Client: What surface does this nanobody cover on its target, the Lmo2464 protein from Bacilli?

Target: MEKKRTRAEELGITRRKILDTARDLFMEKGYRAVSTREIAKIANITQPALYHHFEDKESLYIEVVRELTQNIQVEMHPIMQTNKAKEEQLHDMLIMLIEEHPTNILLMIHDILNEMKPENQFLLYKLWQKTYLEPFQQFFERLENAGELRNGISAETAARYCLSTISPLFSGKGSFAQKQTTTEQIDELINLMMFGICKKEV

Starting nanobody: EVQLVESGGGLVQAGESLRLSCAASGSLSDYRFVGWYRQPPGKQREGVAAIIFSTIIYYAESVKGRFAISKANAKNTVYLQMNSLRPEDTAVYYCKVSRRGTQYWGQGTQVTVSS

Co-folded model of the target and the binder:
Amino acid sequence: MEKKRTRAEELGITRRKILDTARDLFMEKGYRAVSTREIAKIANITQPALYHHFEDKESLYIEVVRELTQNIQVEMHPIMQTNKAKEEQLHDMLIMLIEEHPTNILLMIHDILNEMKPENQFLLYKLWQKTYLEPFQQFFERLENAGELRNGISAETAARYCLSTISPLFSGKGSFAQKQTTTEQIDELINLMMFGICKKEV
Amino acid sequence: EVQLVESGGGLVQAGESLRLSCAASGSLSDYRFVGWYRQPPGKQREGVAAIIFSTIIYYAESVKGRFAISKANAKNTVYLQMNSLRPEDTAVYYCKVSRRGTQYWGQGTQVTVSS
């Protein structure tokens, strides 16, 4: 005989299912393209049951972002503190974001700035900045301080460039456009970011 | 798919130790994140300790030197040894594992530390 769950356990299971479904939809399609009806349908619950857990679509999005960013911050920090070579460390940072937390990072900031109420934008932008921008800014600041960045390139510019270039990897989940593994794609991007495209004249 | 069951929580006095266990219904060797979170009363859930990419160990600053995470792949079990417990360690502790965007959470086990 299966053990019966308490009401509190059932509510917790349902809440987690809603959050996971919402995260996948929001991070794939963007805030505007997702409805609570679609979330409820995929989670196999009614809309009233969804609204029992979350007051509205924006409240649900906020909780999705809070949970996602907390998880990433927990994982990113120790990766940045390893004593690995800088290229290997950057690889681990990118693998963590792309494979373990597949999120269109630029779509997220677009949604925060354009779809959220003003009172929520500051909190969500700060979470985005701390989670996605600051780790790469700190990484490139270490390179800048070591004299390894070219003249005219700031650590912030390098960090924003890095975030911009990984966006296609979230949409290329082994789909129709690319045959390389995610690891191969990341290594190619690291090479391009660190060394550029053109041969140096000798 | 994996199910996680935490155990080992309870009520203890400050300075005592507890060992939490998280038994997985399937293999833990394939997960790139294996770790523990906690939710103190009235606060947001926070990370406590984790094993990342099988080799990178994370501890929250508030627990470094007092807590130790380990896993036994042969037993599909993750452990959190909690020593020198303080009242501020009072929380519901959750086991989590993840790979490729999929997360699995345990139901949580209560730890209460009295002075």
């Amino acid at each position: 005989m299966e053990k019966k769950r308490t009401r509190a356990e059932e509510l917790g299971i349902t809440r987690r299912k809603i959050l996971d479904t919402a995260r996948d939809l929001f991070m794939e399609k963007g805030y505007r393209a997702v409805s609570t009806r679609e979330i409820a349908k995929i989670a196999n619950i009614t809309q009233p049951a969804l609204y029992h857990h979350f007051e509205d679509k924006e409240s649900l999005y906020i909780e999705v972002v809070r949970e996602l960013t907390q998880n990433i911050q927990v994982e990113m920090h120790p990766i940045m503190q390893t004593n690995k070579a800088k290229e290997e460390q950057l690889h681990d940072m990118l693998i963590m974001l792309i494979e373990e937390h597949p999120t269109n990072i630029l779509l997220m900031i677009h949604d925060i700035l354009n779809e959220m109420k003003p009172e929520n934008q500051f909190l969500l932008y700060k979470l985005w900045q701390k989670t996605y921008l600051e780790p790469f800014q700190q990484f490139f600041e270490r390179l800048e301080n070591a004299g390894e960045l070219r003249n005219g390139i700031s650590a912030e510019t390098a960090a924003r460039y890095c975030l911009s270039t990984i966006s296609p990897l979230f949409s290329g989940k082994g789909s129709f456009a690319q045959k390389q593994t995610t690891t191969e794609q990341i290594d190619e991007l690291i090479n391009l970011m660190m060394f550029g495209i053109c041969k140096k004249e000798v | 798919e994996v199910q996680l069951v935490e155990s080992g929580g309870g009520l203890v006095q400050a300075g005592e130790s507890l060992r939490l266990s998280c038994a997985a219904s399937g293999s833990l060797s394939d997960y790139r994140f294996v770790g523990w979170y906690r939710q103190p009363p009235g606060k947001q859930r926070e990370g406590v300790a984790a094993i990342i990419f099988s080799t990178i160990i994370y501890y929250a600053e508030s627990v470094k030197g007092r807590f130790a995470i380990s896993k036994a792949n042969a037993k599909n079990t993750v452990y959190l040894q909690m020593n020198s417990l303080r009242p501020e360690d009072t929380a519901v502790y959750y086991c989590k594992v993840s790979r490729r965007g999929t997360q699995y959470w345990g139901q949580g086990t209560q730890v209460t530390v009295s002075s």

Consultant: A mostly helical one. On the target, V74, P78, I79, I95 and M96 offer nonpolar surface, while E75, E99 and E100 supply negative charge. The nanobody meets it with its CDR loops and some framework residues. Numbering runs sequentially along each chain, without an antibody scheme. Everything here about structures and binding comes from computational prediction, not measurement.

Client: The first trial is Q103->A, in CDR3. What happens?

Consultant: Predicted affinity falls. Binder Q103 hydrogen-bonds to target N71, which alanine cannot do, and the variant has no reliable docked position. The polar side chain may help locate the loop.

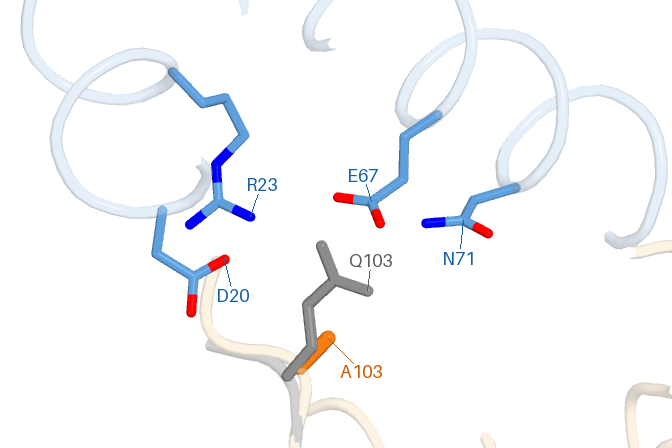
Q103->A laid onto the earlier pose near target E67 and N71, with the old side chain gray, the new one orange and target residues blue. Each close-up shows one of several predicted models, with close polar atoms joined by dashes; a bond that most other predictions lack is treated as absent in the text.

Client: What about S98->G, also in CDR3?

Consultant: This replacement is predicted to be beneficial. The serine only grazes target E75 and E100, and glycine just brushes E100. Elsewhere, binder Y37 gains contact with target Q70, while binder Q103 hydrogen-bonds to the backbone of target E100 and rests against H101. Glycine's flexibility may let the loop settle closer. This becomes the baseline.

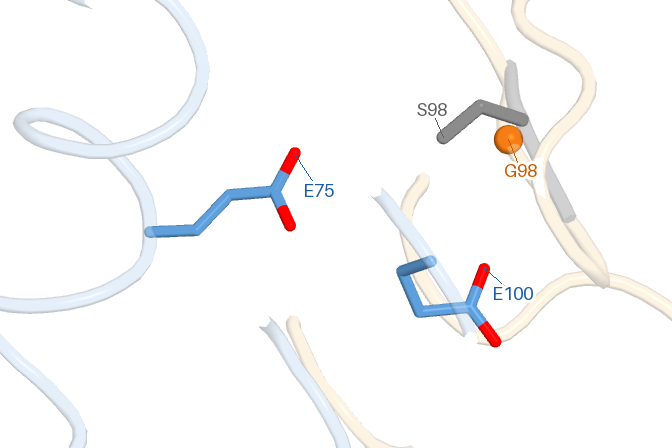
S98->G beside target E75 and E100.

Client: And F53->W together with I56->E, in CDR2?

Consultant: Predicted affinity falls sharply. In the baseline, binder F53 lies against target I79, D92, I95 and M96, and binder I56 against target P78, I79 and T82. The variant cannot be placed with confidence. Tryptophan may be too bulky, or glutamate unsuited to a largely nonpolar patch near target D92, but the effects cannot be separated.

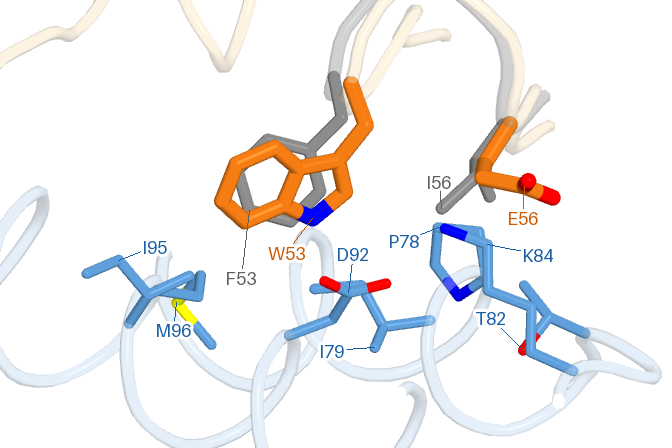
F53->W and I56->E among target P78, I79, T82, D92, I95 and M96.

Client: How does F33->N fare, in CDR1?

Consultant: It is expected to be a stronger binder. The phenylalanine leans on target V74 and E75, whereas asparagine hydrogen-bonds to target E100. Binder Y58 also gains contact with target H77, though binder R32, I52 and Q103 each lose some packing. A small hydrogen-bond donor seems to suit these acidic surroundings better than a ring. The baseline now carries G98 and N33.

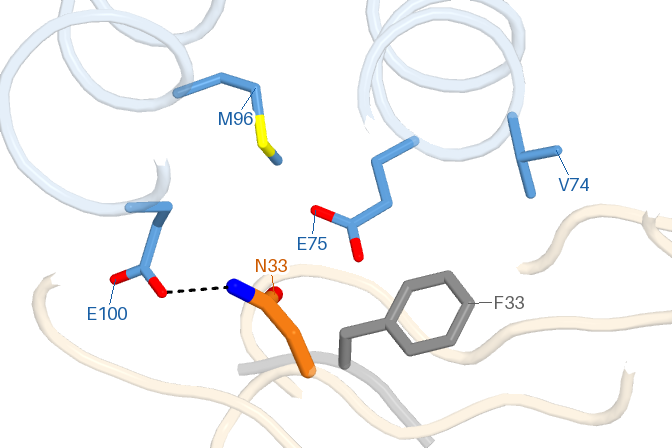
F33->N with target V74, E75 and E100.

Client: What does F53->M do?

Consultant: It is predicted to be strongly deleterious. Methionine keeps the contacts with target D92, I95 and M96 but misses I79. Binder Y37 and Y58 also lose target V74 and H77 respectively, although binder I52 regains P78. Being hydrophobic is apparently not enough here, and the ring's shape probably matters.

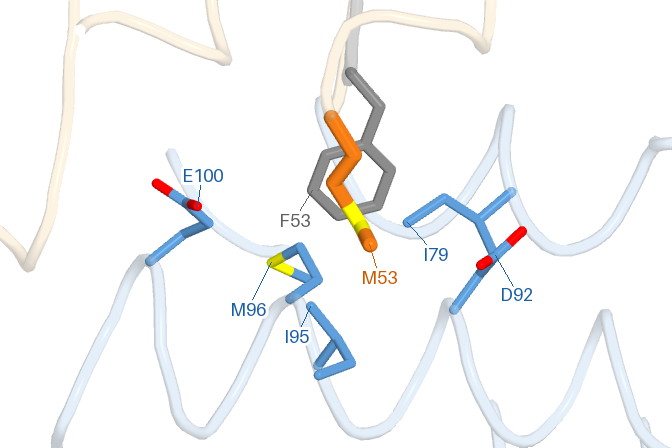
F53->M facing target I79, D92, I95 and M96.

Client: Suppose I56->Y in CDR2 is combined with R100->N in CDR3?

Consultant: Predicted affinity rises. Tyrosine keeps isoleucine's contacts with target P78, I79 and T82, and extends to K84 and D92, hydrogen-bonding to both. Binder N100 hardly meets the target, and the hydrogen bonds from the backbones of binder positions 100 and 101 to target E100 disappear. Meanwhile, binder F53 reaches target E100 and binder Q103 regains target H101. The tyrosine's wider coverage is a plausible cause, but this trial cannot assign credit. Both replacements enter the baseline.

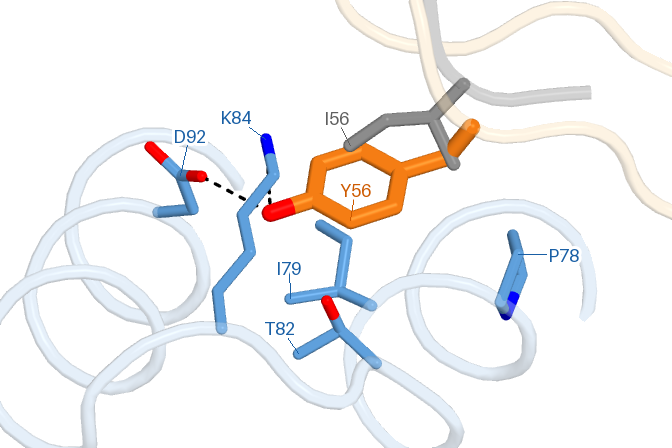
I56->Y with target P78, I79, T82, K84 and D92.

Client: What follows from Y56->T?

Consultant: The variant is expected to be a weaker binder. Of the tyrosine's partners on the target, threonine retains only P78, and binder F53 loses target E100. Threonine looks too short to span the patch.

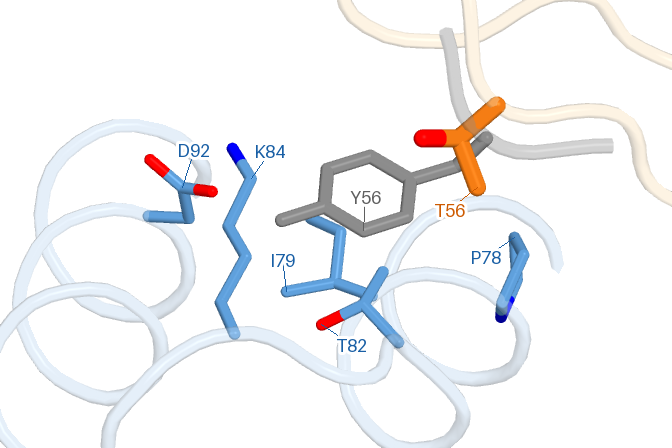
Y56->T near target P78, I79, K84 and D92.

Client: And Y58->I in CDR2 with G101->Y in CDR3?

Consultant: Predicted affinity drops steeply. Binder Y58 normally covers target V74, H77 and P78, and binder G101 makes a backbone-to-backbone hydrogen bond with target E99. With both replaced, no dependable binding arrangement emerges. Losing the ring, crowding the glycine site, or both could be responsible.

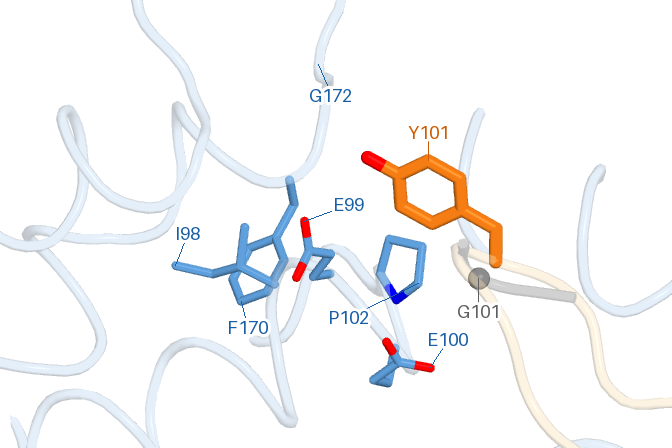
G101->Y laid onto the earlier pose near target E99, E100 and P102.

Client: How about I57->R with Y58->H, both in CDR2?

Consultant: The pair is predicted to be highly deleterious. Binder position 57 only skims target P78 with either side chain. Histidine at 58 holds on to target H77 and P78 but loses V74. That points toward the smaller, more polar ring, though the arginine may contribute too.

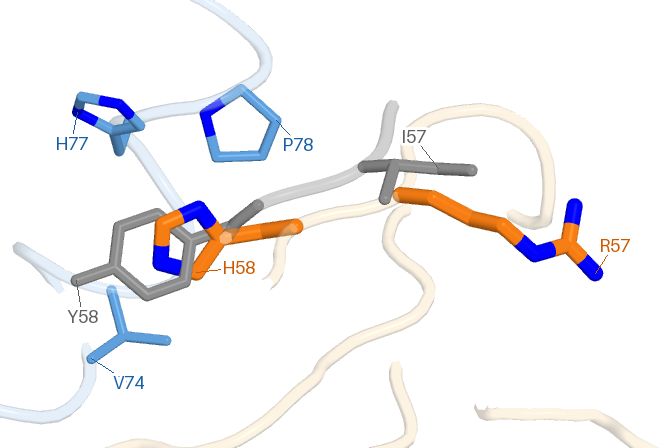
I57->R and Y58->H beside target V74, H77 and P78.

Client: What is the outcome of Y56->R?

Consultant: A much weaker binder is expected. Arginine still touches target P78, I79, K84 and D92, and forms a salt bridge with D92. However, it loses T82 and brings positive charge close to K84, while binder F53 loses target E100. Repulsion and the missing flat ring probably outweigh the new ion pair.

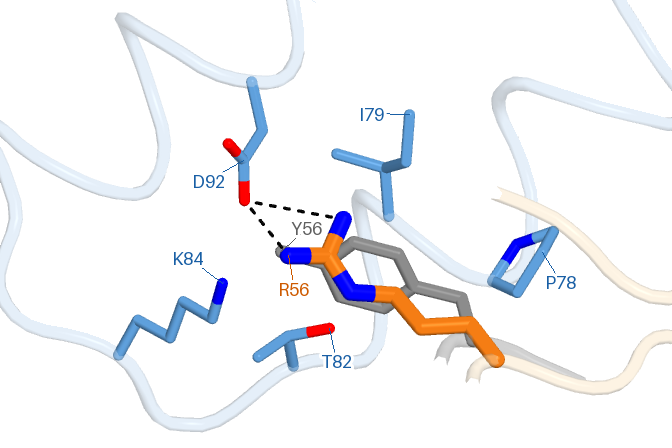
Y56->R with target P78, I79, K84 and D92.

Client: And Y56->P?

Consultant: Here predicted affinity falls a long way. The tyrosine's contacts from target P78 across to D92 give way to an uncertain pose. Proline lacks that reach and restricts the backbone, so it may also distort CDR2.

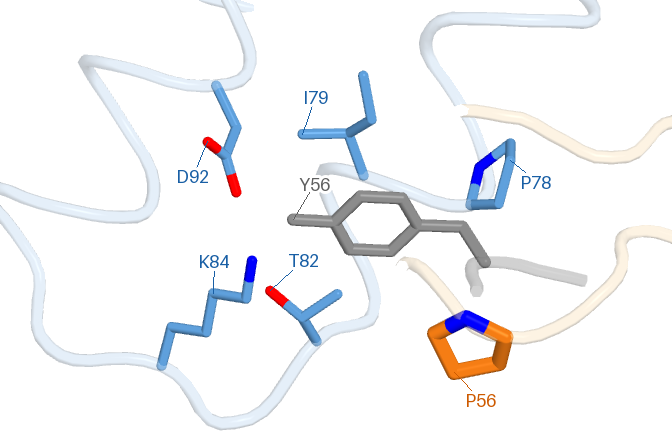
Y56->P near target P78, I79, T82 and D92.

Client: In CDR1, what does R32->Y change?

Consultant: It is predicted to be neutral. Binder R32 forms salt bridges with target E99 and E100, while tyrosine makes no lasting contact. Those bridges seem to add little, perhaps because exposed charges are already well satisfied by water. The baseline keeps arginine.

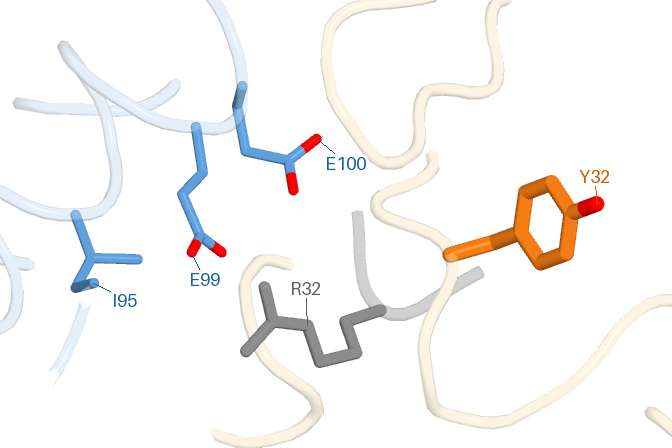
R32->Y near target E99 and E100.

Client: What about F53->K?

Consultant: Predicted affinity falls. Lysine pairs with the charge of target D92 but gives up I79, I95, M96 and E100. Binder R32 also loses its salt bridges, and binder N33 its hydrogen bond to target E100. An ion pair seems a poor exchange for the ring's nonpolar packing, though the contacts do not explain why methionine fares worse still.

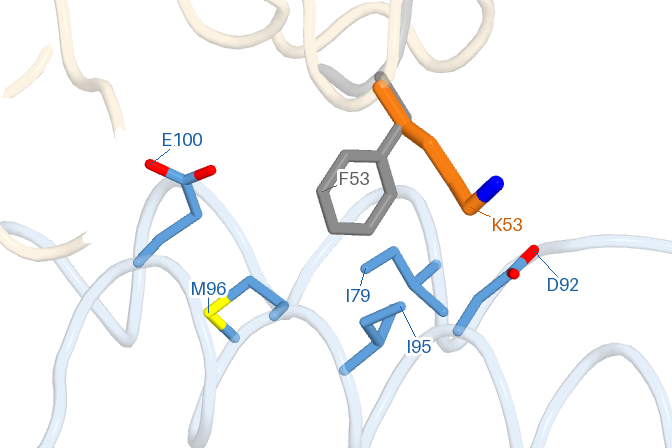
F53->K with target I79, D92, I95 and M96.

Client: How does N100->F turn out, in CDR3?

Consultant: Predicted affinity is essentially unchanged. Where asparagine makes only glancing contact, phenylalanine rests on target E99, and backbone hydrogen bonds to target E100 return from binder positions 100 and 101. Extra contacts need not bring a net gain, and asparagine stays.

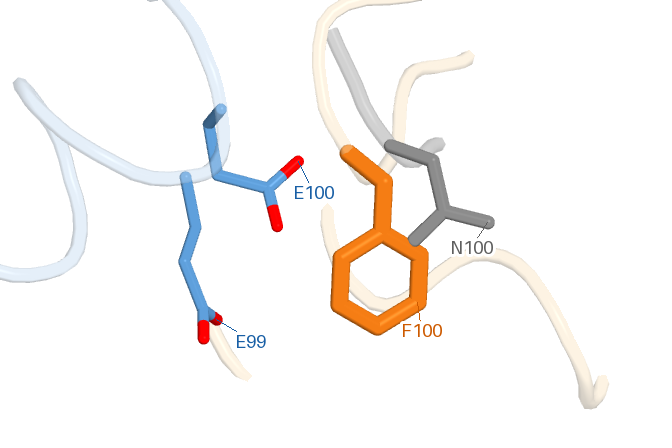
N100->F beside target E99 and E100.

Client: And R32->L?

Consultant: This replacement is predicted to be neutral. Leucine gives up the salt bridges to target E99 and E100 without finding a steady partner, and binder F53 slips off target E100. As with tyrosine, the charge appears dispensable. The baseline is unchanged.

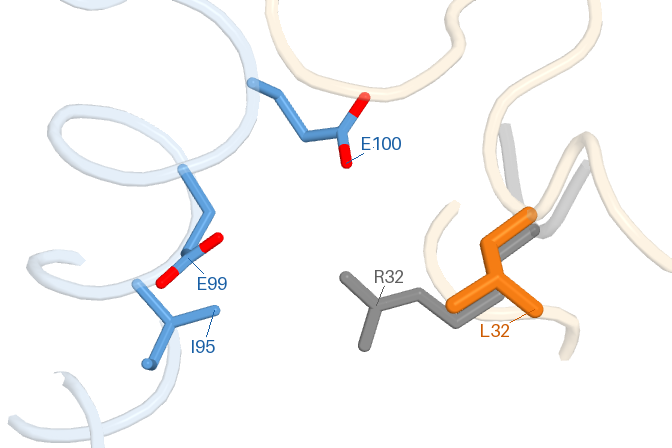
R32->L near target E99 and E100.

Client: What happens with Y56->F?

Consultant: It is expected to bind about as strongly as the baseline. Phenylalanine covers the same target residues, P78, I79, T82, K84 and D92, without the hydrogen bonds to K84 and D92. Removing only the hydroxyl suggests that the ring does most of the work. Tyrosine is retained.

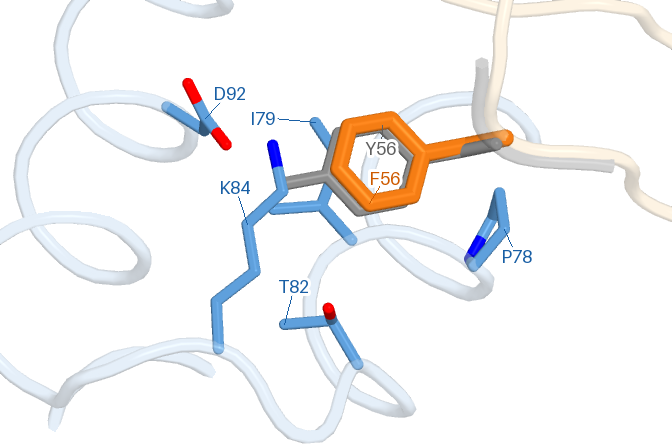
Y56->F against target P78, I79, T82, K84 and D92.

Client: What about Y58->N?

Consultant: Predicted affinity falls substantially. Asparagine hydrogen-bonds to the backbone of target V74 and still touches P78, but no longer provides the ring's packing against V74 and H77. This lone replacement suggests that broad coverage of the helix matters more than an added polar bond.

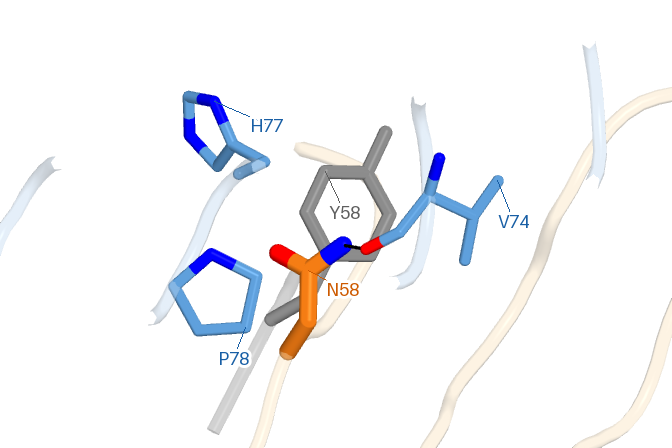
Y58->N with target V74, H77 and P78.

Client: And G101->L, in CDR3?

Consultant: It is predicted to be deleterious. Leucine gains contact with target P102, but the glycine's backbone hydrogen bond to target E99 is lost. A side chain here probably hinders the close approach of the two backbones.

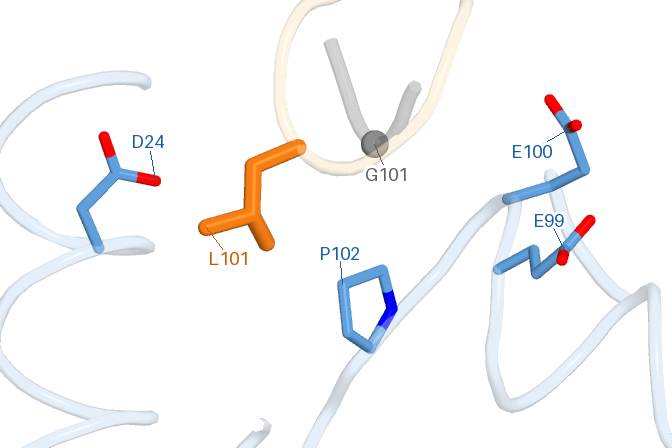
G101->L near target E99, E100 and P102.

Client: Which design comes out best overall?

Consultant: The one carrying F33->N, I56->Y, S98->G and R100->N. Its interface is confidently modelled, and its predicted affinity is far above that of the starting nanobody.

Final sequence: EVQLVESGGGLVQAGESLRLSCAASGSLSDYRNVGWYRQPPGKQREGVAAIIFSTYIYYAESVKGRFAISKANAKNTVYLQMNSLRPEDTAVYYCKVGRNGTQYWGQGTQVTVSS

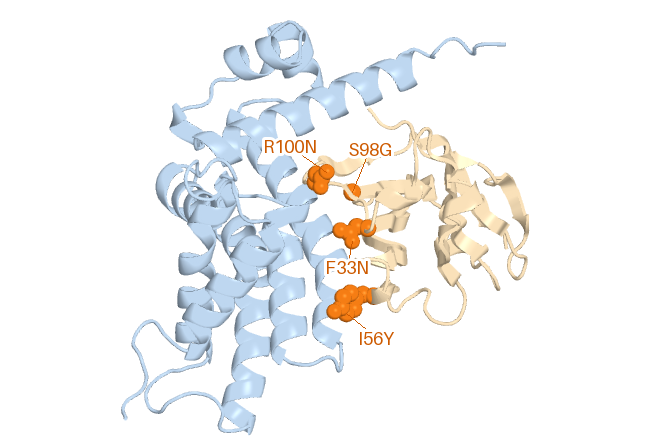
The whole final complex, with the target pale blue, the binder pale orange and side chains that differ from the start as orange spheres.

Client: So what does this target want from a binder?

Consultant: The predictions favor aromatic side chains along CDR2. Binder position 53 suits phenylalanine, against target I79, I95 and M96. Position 56 suits tyrosine or phenylalanine, stretching from target P78 to K84 and D92, and position 58 suits tyrosine, over target V74, H77 and P78.

Around the target's E99 and E100, they favor a small polar asparagine at binder 33, glycines at binder 98 and 101, and glutamine retained at 103. Binder positions 32 and 100 tolerate quite different side chains. The final model also has binder Y37 hydrogen-bonded to target N71 and binder K96 paired with target E75, though no trial tests either.

They disfavor trading the CDR2 rings for short, flexible or charged side chains, even when a salt bridge or hydrogen bond results. Proline at binder 56 and bulk at binder 101 are also best avoided.